# Minibinder variants against a Nocardia DUF6924 protein

The binding site on this DUF6924 domain-containing protein from Nocardia mixes oily and charged surfaces. A loop in which leucines alternate with acidic residues lies beside a helical face that also combines hydrophobic and polar groups. A binder has to cover the nonpolar patches without burying charges or hydrogen-bonding groups that lack a partner.

Target sequence: MKRELPEGETLLLRTDFSDDDAWRATLDAVNRSYDLDELDLMYGLTVVDDPAFRAVTTADLEDLLGSQYYLFIVDERTIRDPERPLLAVDNSDHGDSGTELPTFRILPREIASVEVNLSLGNMDFEEFAAATDPDGVFRGHPR

Starting minibinder, 77 residues: MSEEERLIEVIARRLSTREEMEALLDALKRNGYKGKPEAREIERAIDGGASPREVAELFVAHIHPKLLHVLILEALR

In silico complex, binder last:
């Protein structure tokens, strides 16, 4: 099985291919979390839209992730749920724990805030995971 | 114009009132800077009556441009 992930900024990985319109709506919402009209500087995620990753799990990812500390996945739940909760995945230990990678769910509008804070080392993955609602979805910073 | 100067201008235009300055500072605090020297310096400047441009210059001087981009979206959009 030859599945290779690109290097670069934090990834947005597509693993559900059942609904292209929902995928595109999700991607548009994620892109809007970065969008500021007055600036030509656009920050964002490196998008992986490749059917080779259909149904890839976090367990599969431990062997596939090299330099990536974090990524976001658009999976079946993202596509099915009208709120489009993406799966945030922590690879900062690079699989050294010997267990499944830590995760939490996140709404598209919060992607830029979480990604930027993680990439700058400004806040930790666990801080966002602890700030999720009872259903495990991060919907923004408290108050 | 440099990216830095462009960002200063964008931020300064969005800081028309003290409430907007405080909103941007509050966003900064929520994004990992609560109690940090950078946030305290900006807070002192706002409390001391600094102009929109002076406040914008402080944000740009202390805070990574990627984070400033996010703070503007969170607080001022």
């Amino acid at each position: 099985m030859k599945r290779e992930l690109p290097e670069g900024e934090t990834l947005l990985l597509r693993t559900d291919f059942s609904d292209d319109d929902a995928w595109r709506a999700t991607l548009d919402a994620v892109n809007r979390s970065y969008d500021l009209d007055e600036l030509d500087l656009m920050y964002g995620l490196t998008v992986v839209d490749d059917p080779a990753f259909r149904a890839v799990t976090t367990a599969d990812l431990e062997d596939l992730l090299g330099s990536q500390y974090y990524l976001f996945i658009v999976d079946e739940r993202t596509i099915r749920d009208p709120e489009r909760p993406l799966l945030a995945v922590d690879n900062s230990d690079h699989g050294d724990s010997g267990t499944e990678l830590p995760t939490f769910r996140i709404l598209p509008r919060e992607i830029a805030s979480v990604e930027v804070n993680l990439s700058l080392g400004n806040m930790d993955f666990e801080e966002f995971a602890a700030a999720t609602d009872p259903d495990g979805v991060f919907r923004g910073h408290p108050r | 114009m440099s990216e830095e100067e462009r960002l200063i201008e964008v931020i300064a235009r969005r800081l028309s009132t003290r409430e907007e300055m405080e909103a941007l500072l509050d966003a900064l605090k929520r994004n990992g800077y609560k109690g940090k020297p950078e946030a305290r310096e900006i807070e002192r400047a706002i409390d001391g009556g600094a102009s929109p441009r002076e406040v914008a210059e402080l944000f740009v001087a202390h805070i990574h441009p990627k984070l400033l981009h996010v703070l503007i979206l969170e607080a001022l959009r």

Nothing is measured in a lab: a prediction model computes every structure and calls each effect.

In the starting complex, binder helix 1 lies along the target's acidic loop around E38, L39 and L41. Binder helix 5 bridges target Y34 and L36 and the helical face around V116, while the loop after binder helix 2 reaches target N117 and N122. Each trial mutates the binder and is compared with the baseline, the best design so far.

## Trial 1: R14->I

The R14->I change is predicted to be neutral for binding. In helix 1, R14 forms a salt bridge with target E38, whereas isoleucine finds no lasting partner. Binder R6 also loses its hydrogen bond to the target backbone, but binder E74 and R77 gain polar contacts with target S113 and E110, which may compensate. The baseline keeps R14.

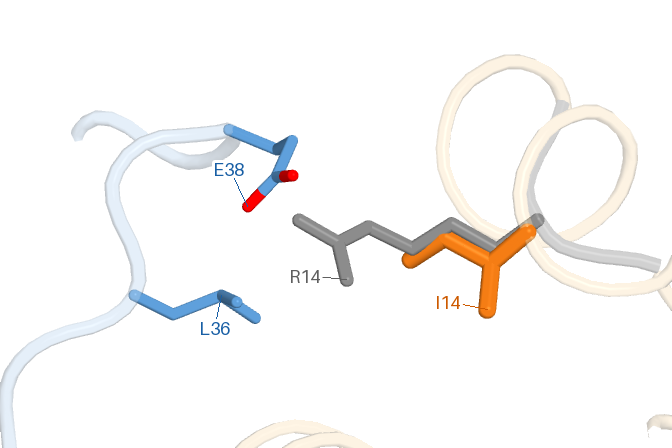
R14->I near target L36 and E38, with the old side chain in gray, the new one in orange and target residues in blue. These views use one predicted model apiece and draw its polar contacts as dashes; the text counts only contacts that most of the models share.

## Trial 2: N31->Q

The binder with N31->Q is a weaker predicted hit than the baseline. Loop residue N31 hydrogen-bonds to target S113 and N117, and through its backbone to N122. Glutamine carries the same amide one carbon farther out, which may overshoot these partners, but the variant cannot be placed reliably enough to tell. N31 stays.

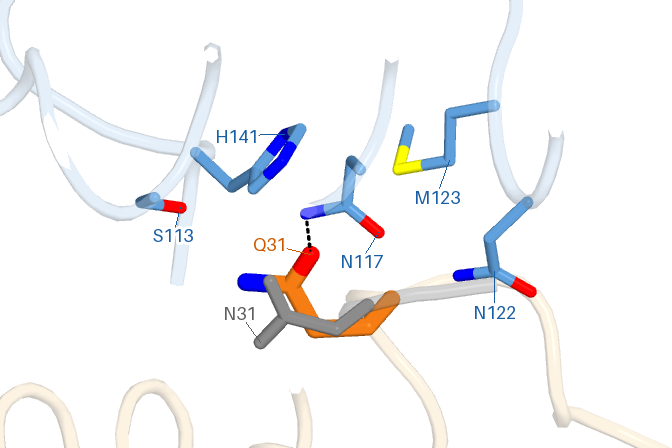
N31->Q with target S113, N117, N122, M123 and H141.

## Trial 3: K66->L + R77->I

With K66->L + R77->I, computed binding persists unchanged relative to the baseline. In helix 5, L66 keeps the lysine's packing against target Y43 and V116 but gives up its salt bridge to E115. At the binder's C-terminus, I77 exchanges a salt bridge to target D37 for contact with L36. Nonpolar packing may offset the lost charge pairs. Neither mutation is kept.

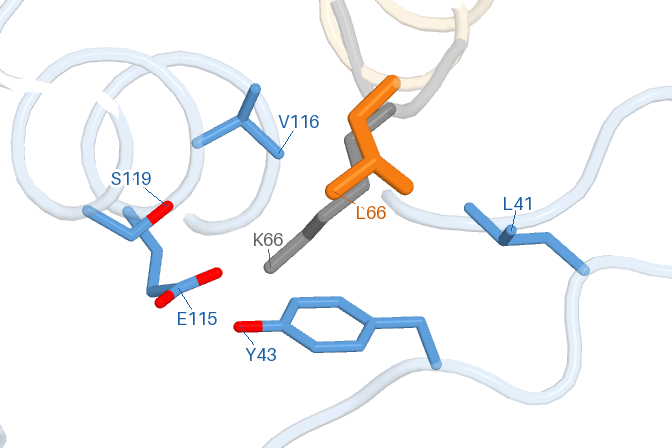
K66->L with target L41, Y43, E115, V116 and S119.

## Trial 4: E3->P

The E3->P variant brings no predicted gain and no loss. E3 rests against target L41, and proline lets that contact go, suggesting that it contributes little. The position is near the start of helix 1, where proline is generally easier to accommodate than in mid-helix. The baseline is unchanged.

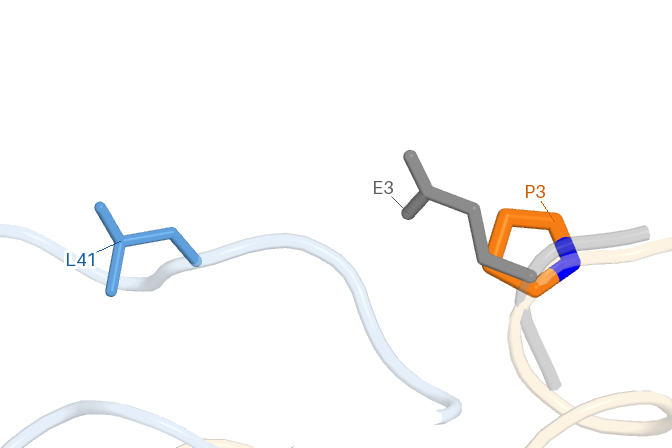
E3->P beside target L41.

## Trial 5: E19->D + H69->Y

The E19->D + H69->Y change hurts modelled binding. Position 19, in helix 2, has no stable target contact with either side chain. In helix 5, Y69 keeps the histidine's hydrogen bond to the target Y34 backbone, adds another to the L36 backbone, and extends its packing to L39 and L41. Meanwhile, binder N31 loses its backbone hydrogen bond to target N122. The larger ring may shift the binder at the expense of that distant contact, although the mutations are not tested separately. Both are dropped.

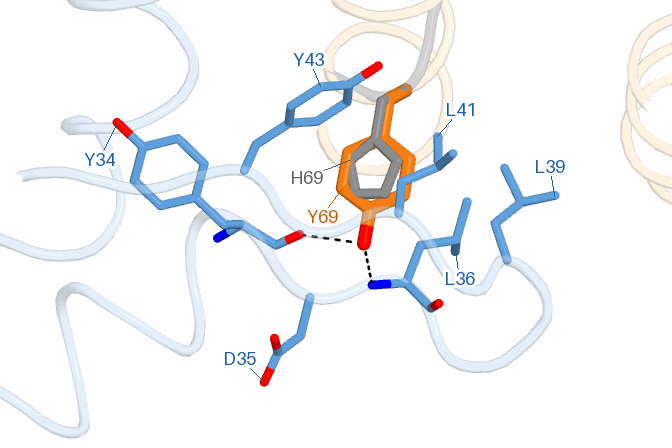
H69->Y among target Y34, L36, L39, L41 and Y43.

## Trial 6: K66->R

The binder with K66->R is a stronger predicted hit than the baseline. Arginine preserves the salt bridge with target E115 and the packing on V116, and it now lies against M42 and hydrogen-bonds to its backbone. The broad guanidinium group plausibly helps by serving a carboxylate and a backbone carbonyl at once. Elsewhere, binder R13 gains a salt bridge with target E38, while binder H69 loses its bond to target Y34 and binder V70 its contact with target A112. R66 enters the baseline.

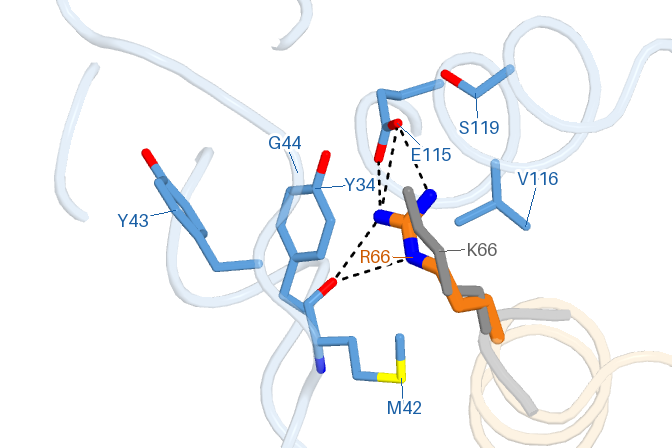
K66->R with target M42, Y43, E115 and V116.

## Trial 7: L73->V

For L73->V, predicted binding holds level with the baseline. L73, in helix 5, lies against target D35 and L36, and the shorter valine reaches only L36. Keeping a hydrophobic contact with that leucine appears to be enough here. L73 is retained.

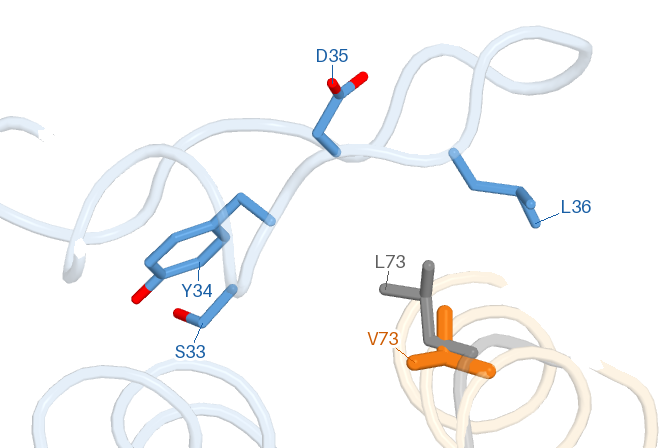
L73->V beside target S33, Y34, D35 and L36.

## Trial 8: R6->N

The R6->N variant is expected to bind no better and no worse. From helix 1, R6 hydrogen-bonds to the backbone of target E38 and leans on L39. Asparagine maintains neither interaction, so these contacts seem dispensable. The baseline keeps R6.

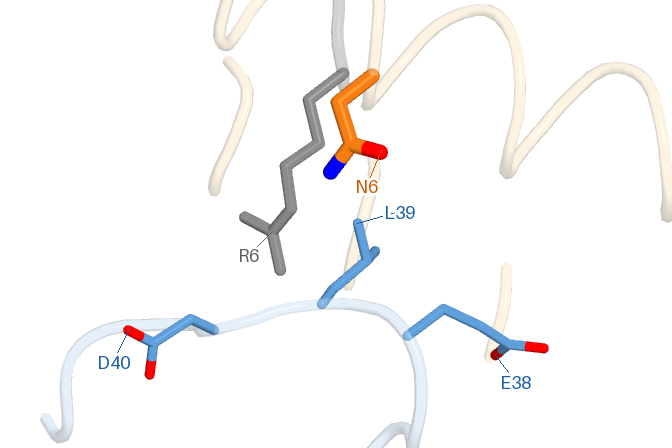
R6->N near target E38, L39 and D40.

## Trial 9: V70->L

The V70->L change is predicted to hurt binding. V70, in helix 5, sits against target S113 and V116, and leucine also reaches A112. However, binder N31 loses its backbone hydrogen bond to target N122, and binder L73 loses contact with target D35. A likely reading is that the longer side chain wedges the two helices apart, so an extra local contact comes with a poorer overall fit. V70 stays.

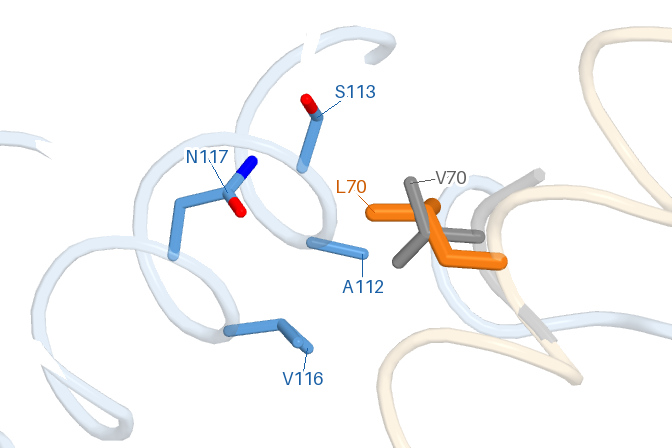
V70->L against target A112, S113, V116 and N117.

## Trial 10: R6->V + E74->T

The binder with R6->V + E74->T is a weaker computed hit than the baseline. V6 loses the hydrogen bond to target E38 and only grazes L39. In helix 5, T74 gives up the glutamate's faint contact with target H141, and binder N31 also loses a hydrogen bond to that histidine. Since R6->N sheds the arginine's contacts without penalty, their loss alone is an unlikely cause; valine itself, threonine or the combination could be responsible. Neither is kept.

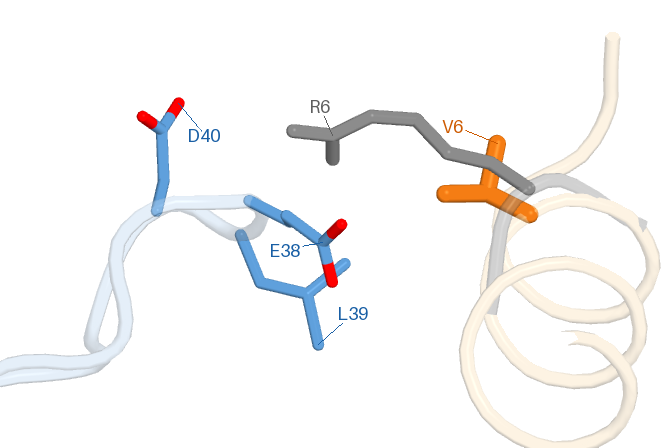
R6->V near target E38, L39 and D40.

## Trial 11: M21->K + L73->I

With M21->K + L73->I, modelled binding remains about that of the baseline. Position 21, in helix 2, does not engage the target before or after. I73 keeps contact with target L36 and touches Y34 in place of D35, and binder H69 regains its hydrogen bond to the target Y34 backbone. These shifts yield no net advantage, and the pair is not carried forward.

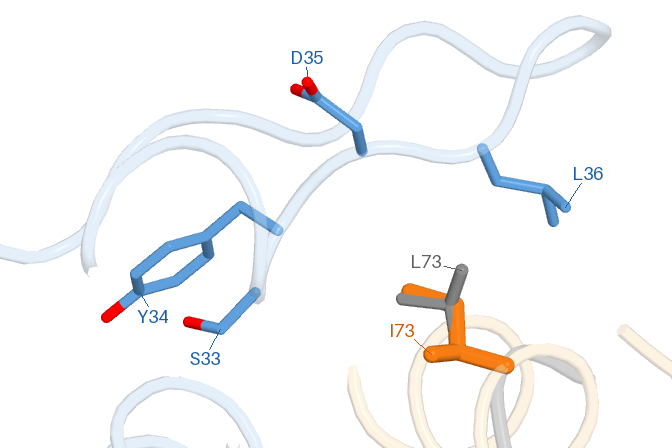
L73->I beside target S33, Y34, D35 and L36.

## Trial 12: G32->K

The G32->K variant shows neither gain nor loss in predicted binding. The loop glycine only brushes target N122 and M123, whereas lysine packs against both and forms a salt bridge with E127. The cost of desolvating and ordering a flexible lysine may cancel what these contacts offer. G32 remains.

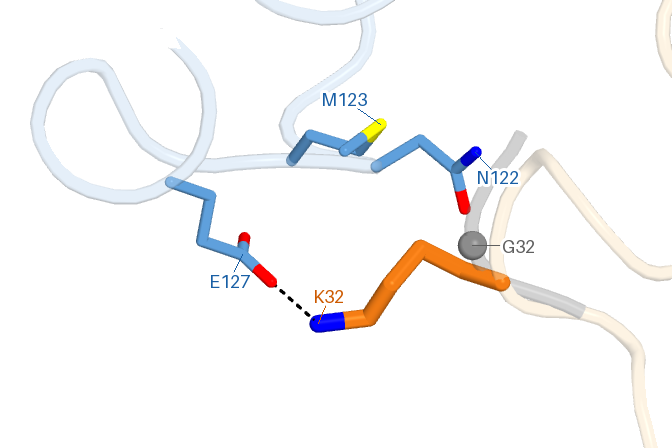
G32->K with target N122, M123 and E127.

## Trial 13: L28->A + K36->S

The L28->A + K36->S change helps predicted binding. Neither binder position, 28 in helix 2 or 36 in a loop, holds a target contact before or after, so direct contacts do not explain the result. Elsewhere, binder H69 recovers its hydrogen bond to the target Y34 backbone and moves from target L41 to M42, while binder R30 approaches the like-charged target R143. The binder may be seated a little differently, but neither mutation can be credited alone. Both join the baseline.

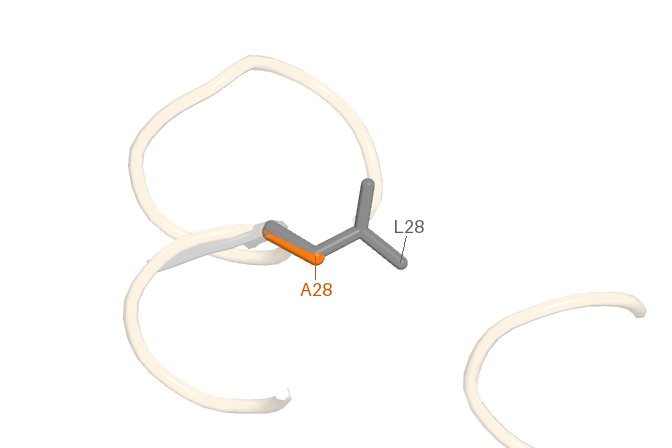
L28->A, with no target residue close enough to be drawn.

## Trial 14: L73->I

The binder with L73->I is a stronger modelled hit than the baseline. Isoleucine touches the same target residues as leucine does here, Y34, D35 and L36, while binder N31 loses a hydrogen bond to target H141. The contacts give no clear reason for the gain, though the beta-branched shape may fit this surface more closely. The same mutation is neutral alongside M21->K in trial 11, so its effect apparently depends on the rest of the binder. I73 is carried forward.

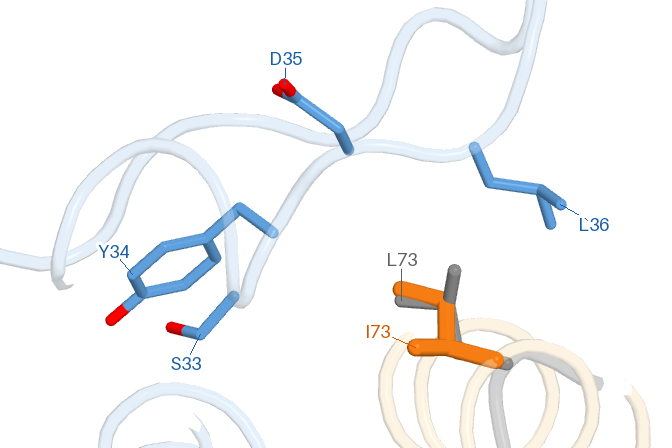
L73->I with target S33, Y34, D35 and L36.

## Trial 15: R66->K + H69->L

With R66->K + H69->L, predicted binding deteriorates sharply relative to the baseline. K66 still touches target V116 but loses the salt bridge to E115, the hydrogen bond to the M42 backbone and the contact with L41. L69 preserves the packing on target L36, L39 and L41, but its side chain cannot hydrogen-bond to Y34. Removing polar anchors at both positions together may explain the size of the drop, though each mutation's share is unknown. Both are rejected.

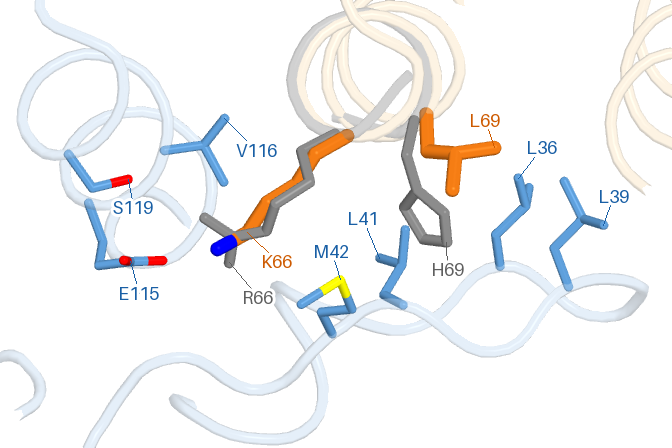
R66->K + H69->L with target L36, L39, L41, M42, E115 and V116.

## Trial 16: R77->H

The R77->H variant is dropped, as it is predicted to bind the target far worse. In this baseline, R77 forms a salt bridge with target E110 and hydrogen-bonds to the backbone of target R109, despite that residue's like charge. Histidine, shorter and mostly uncharged, holds neither, and binder H69 also loses its bond to target Y34. R77->I is tolerated in trial 3, but there it accompanies K66->L and replaces an arginine paired with target D37. The arginine's value therefore seems to depend on which partners it reaches.

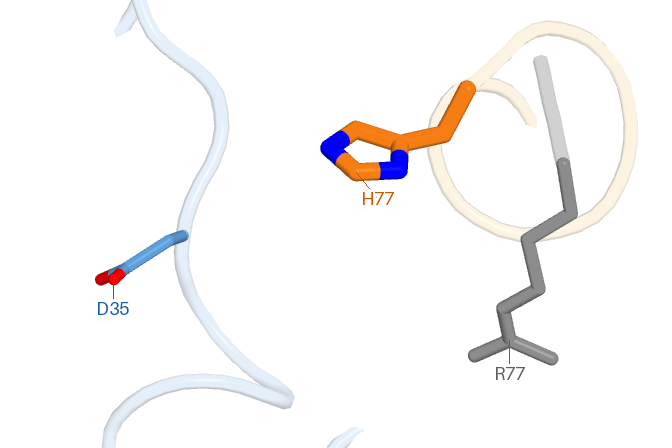
R77->H near target D35, with the old binder laid onto the new pose.

## Trial 17: H69->L + I73->R

The H69->L + I73->R change hurts computed binding. L69 again keeps the contacts with the target's loop leucines and loses the hydrogen bond to Y34. R73 hydrogen-bonds to the backbones of target S33 and D35 but abandons the packing on Y34 and L36. Binder L7, R30 and V70 also lose contacts, with target L39, R143 and A112 respectively. The new polar bonds apparently do not repay these losses, though the blame cannot be divided between the mutations. The baseline stands.

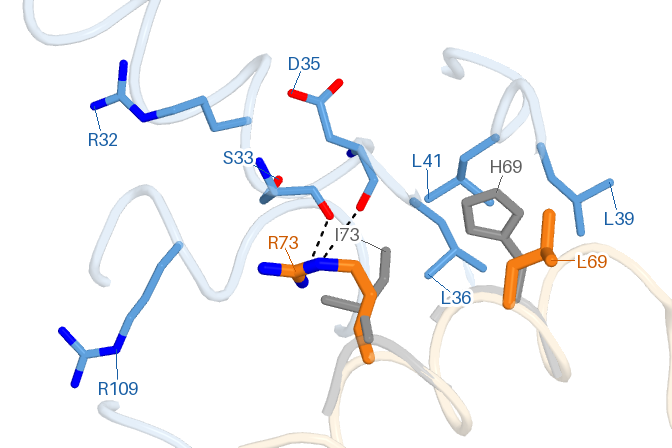
H69->L + I73->R with target S33, D35, L36, L39 and L41.

## Trial 18: R66->F

The binder with R66->F is a predicted hit comparable to the baseline. Phenylalanine gives up the bonds to target E115 and M42 and the contact with V116, settling against L41 and Y43. Binder L7 also leaves target L39. As with leucine in trial 3, nonpolar packing seems able to stand in for polar contacts at this position. R66 is kept.

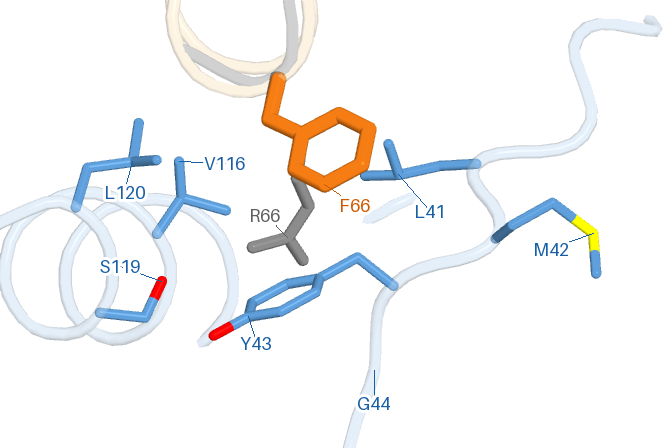
R66->F with target L41, M42, Y43 and V116.

## Final design: L28->A + K36->S + K66->R + L73->I

The best design overall is the baseline set in trial 14. Its predicted binding is far better than that of the start, and its interface is modelled with confidence.

Final sequence: MSEEERLIEVIARRLSTREEMEALLDAAKRNGYKGSPEAREIERAIDGGASPREVAELFVAHIHPRLLHVLIIEALR

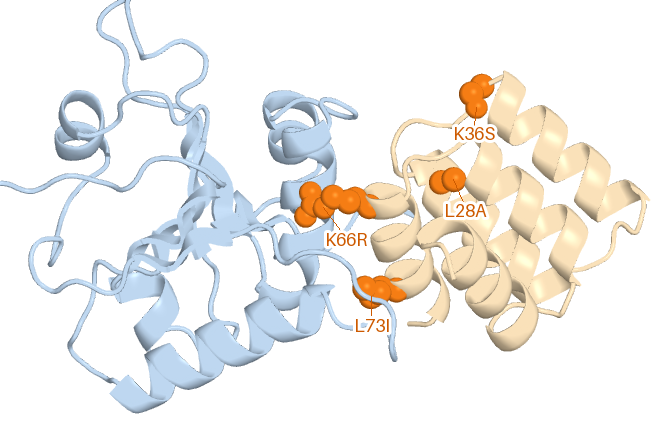
The whole final complex, with the target in pale blue, the binder in pale orange and the side chains that differ from the start as orange spheres.

## What this target wants from a binder

The predictions favor an interface built on binder helix 5, with side chains that combine packing and well-placed polar bonds. Arginine at 66 outranks lysine and links target E115 to the M42 backbone, although phenylalanine does about as well through packing. Histidine at 69 lies on the target's loop leucines while bonding to the Y34 backbone. Position 70 favors compact valine against the target helix, and position 73 favors a branched hydrophobic residue on target L36, with isoleucine preferred once A28 and S36 are present in the binder.

Around this core, the predictions favor asparagine at binder position 31, facing target N117 and N122, and arginine at 77 when it can reach target E110. Helix 1 is more forgiving, since single replacements at 3, 6 and 14 are neutral.

The changes to avoid are lengthening N31 to glutamine or V70 to leucine, and replacing R77 with histidine. Every variant that replaces H69 also has weaker predicted binding, though always with a second mutation present, and the pair R6->V + E74->T is disfavored too. Extra contacts alone are a poor guide: binder Y69, L70 and K32 each touch more of the target, yet none of those variants is predicted to bind better.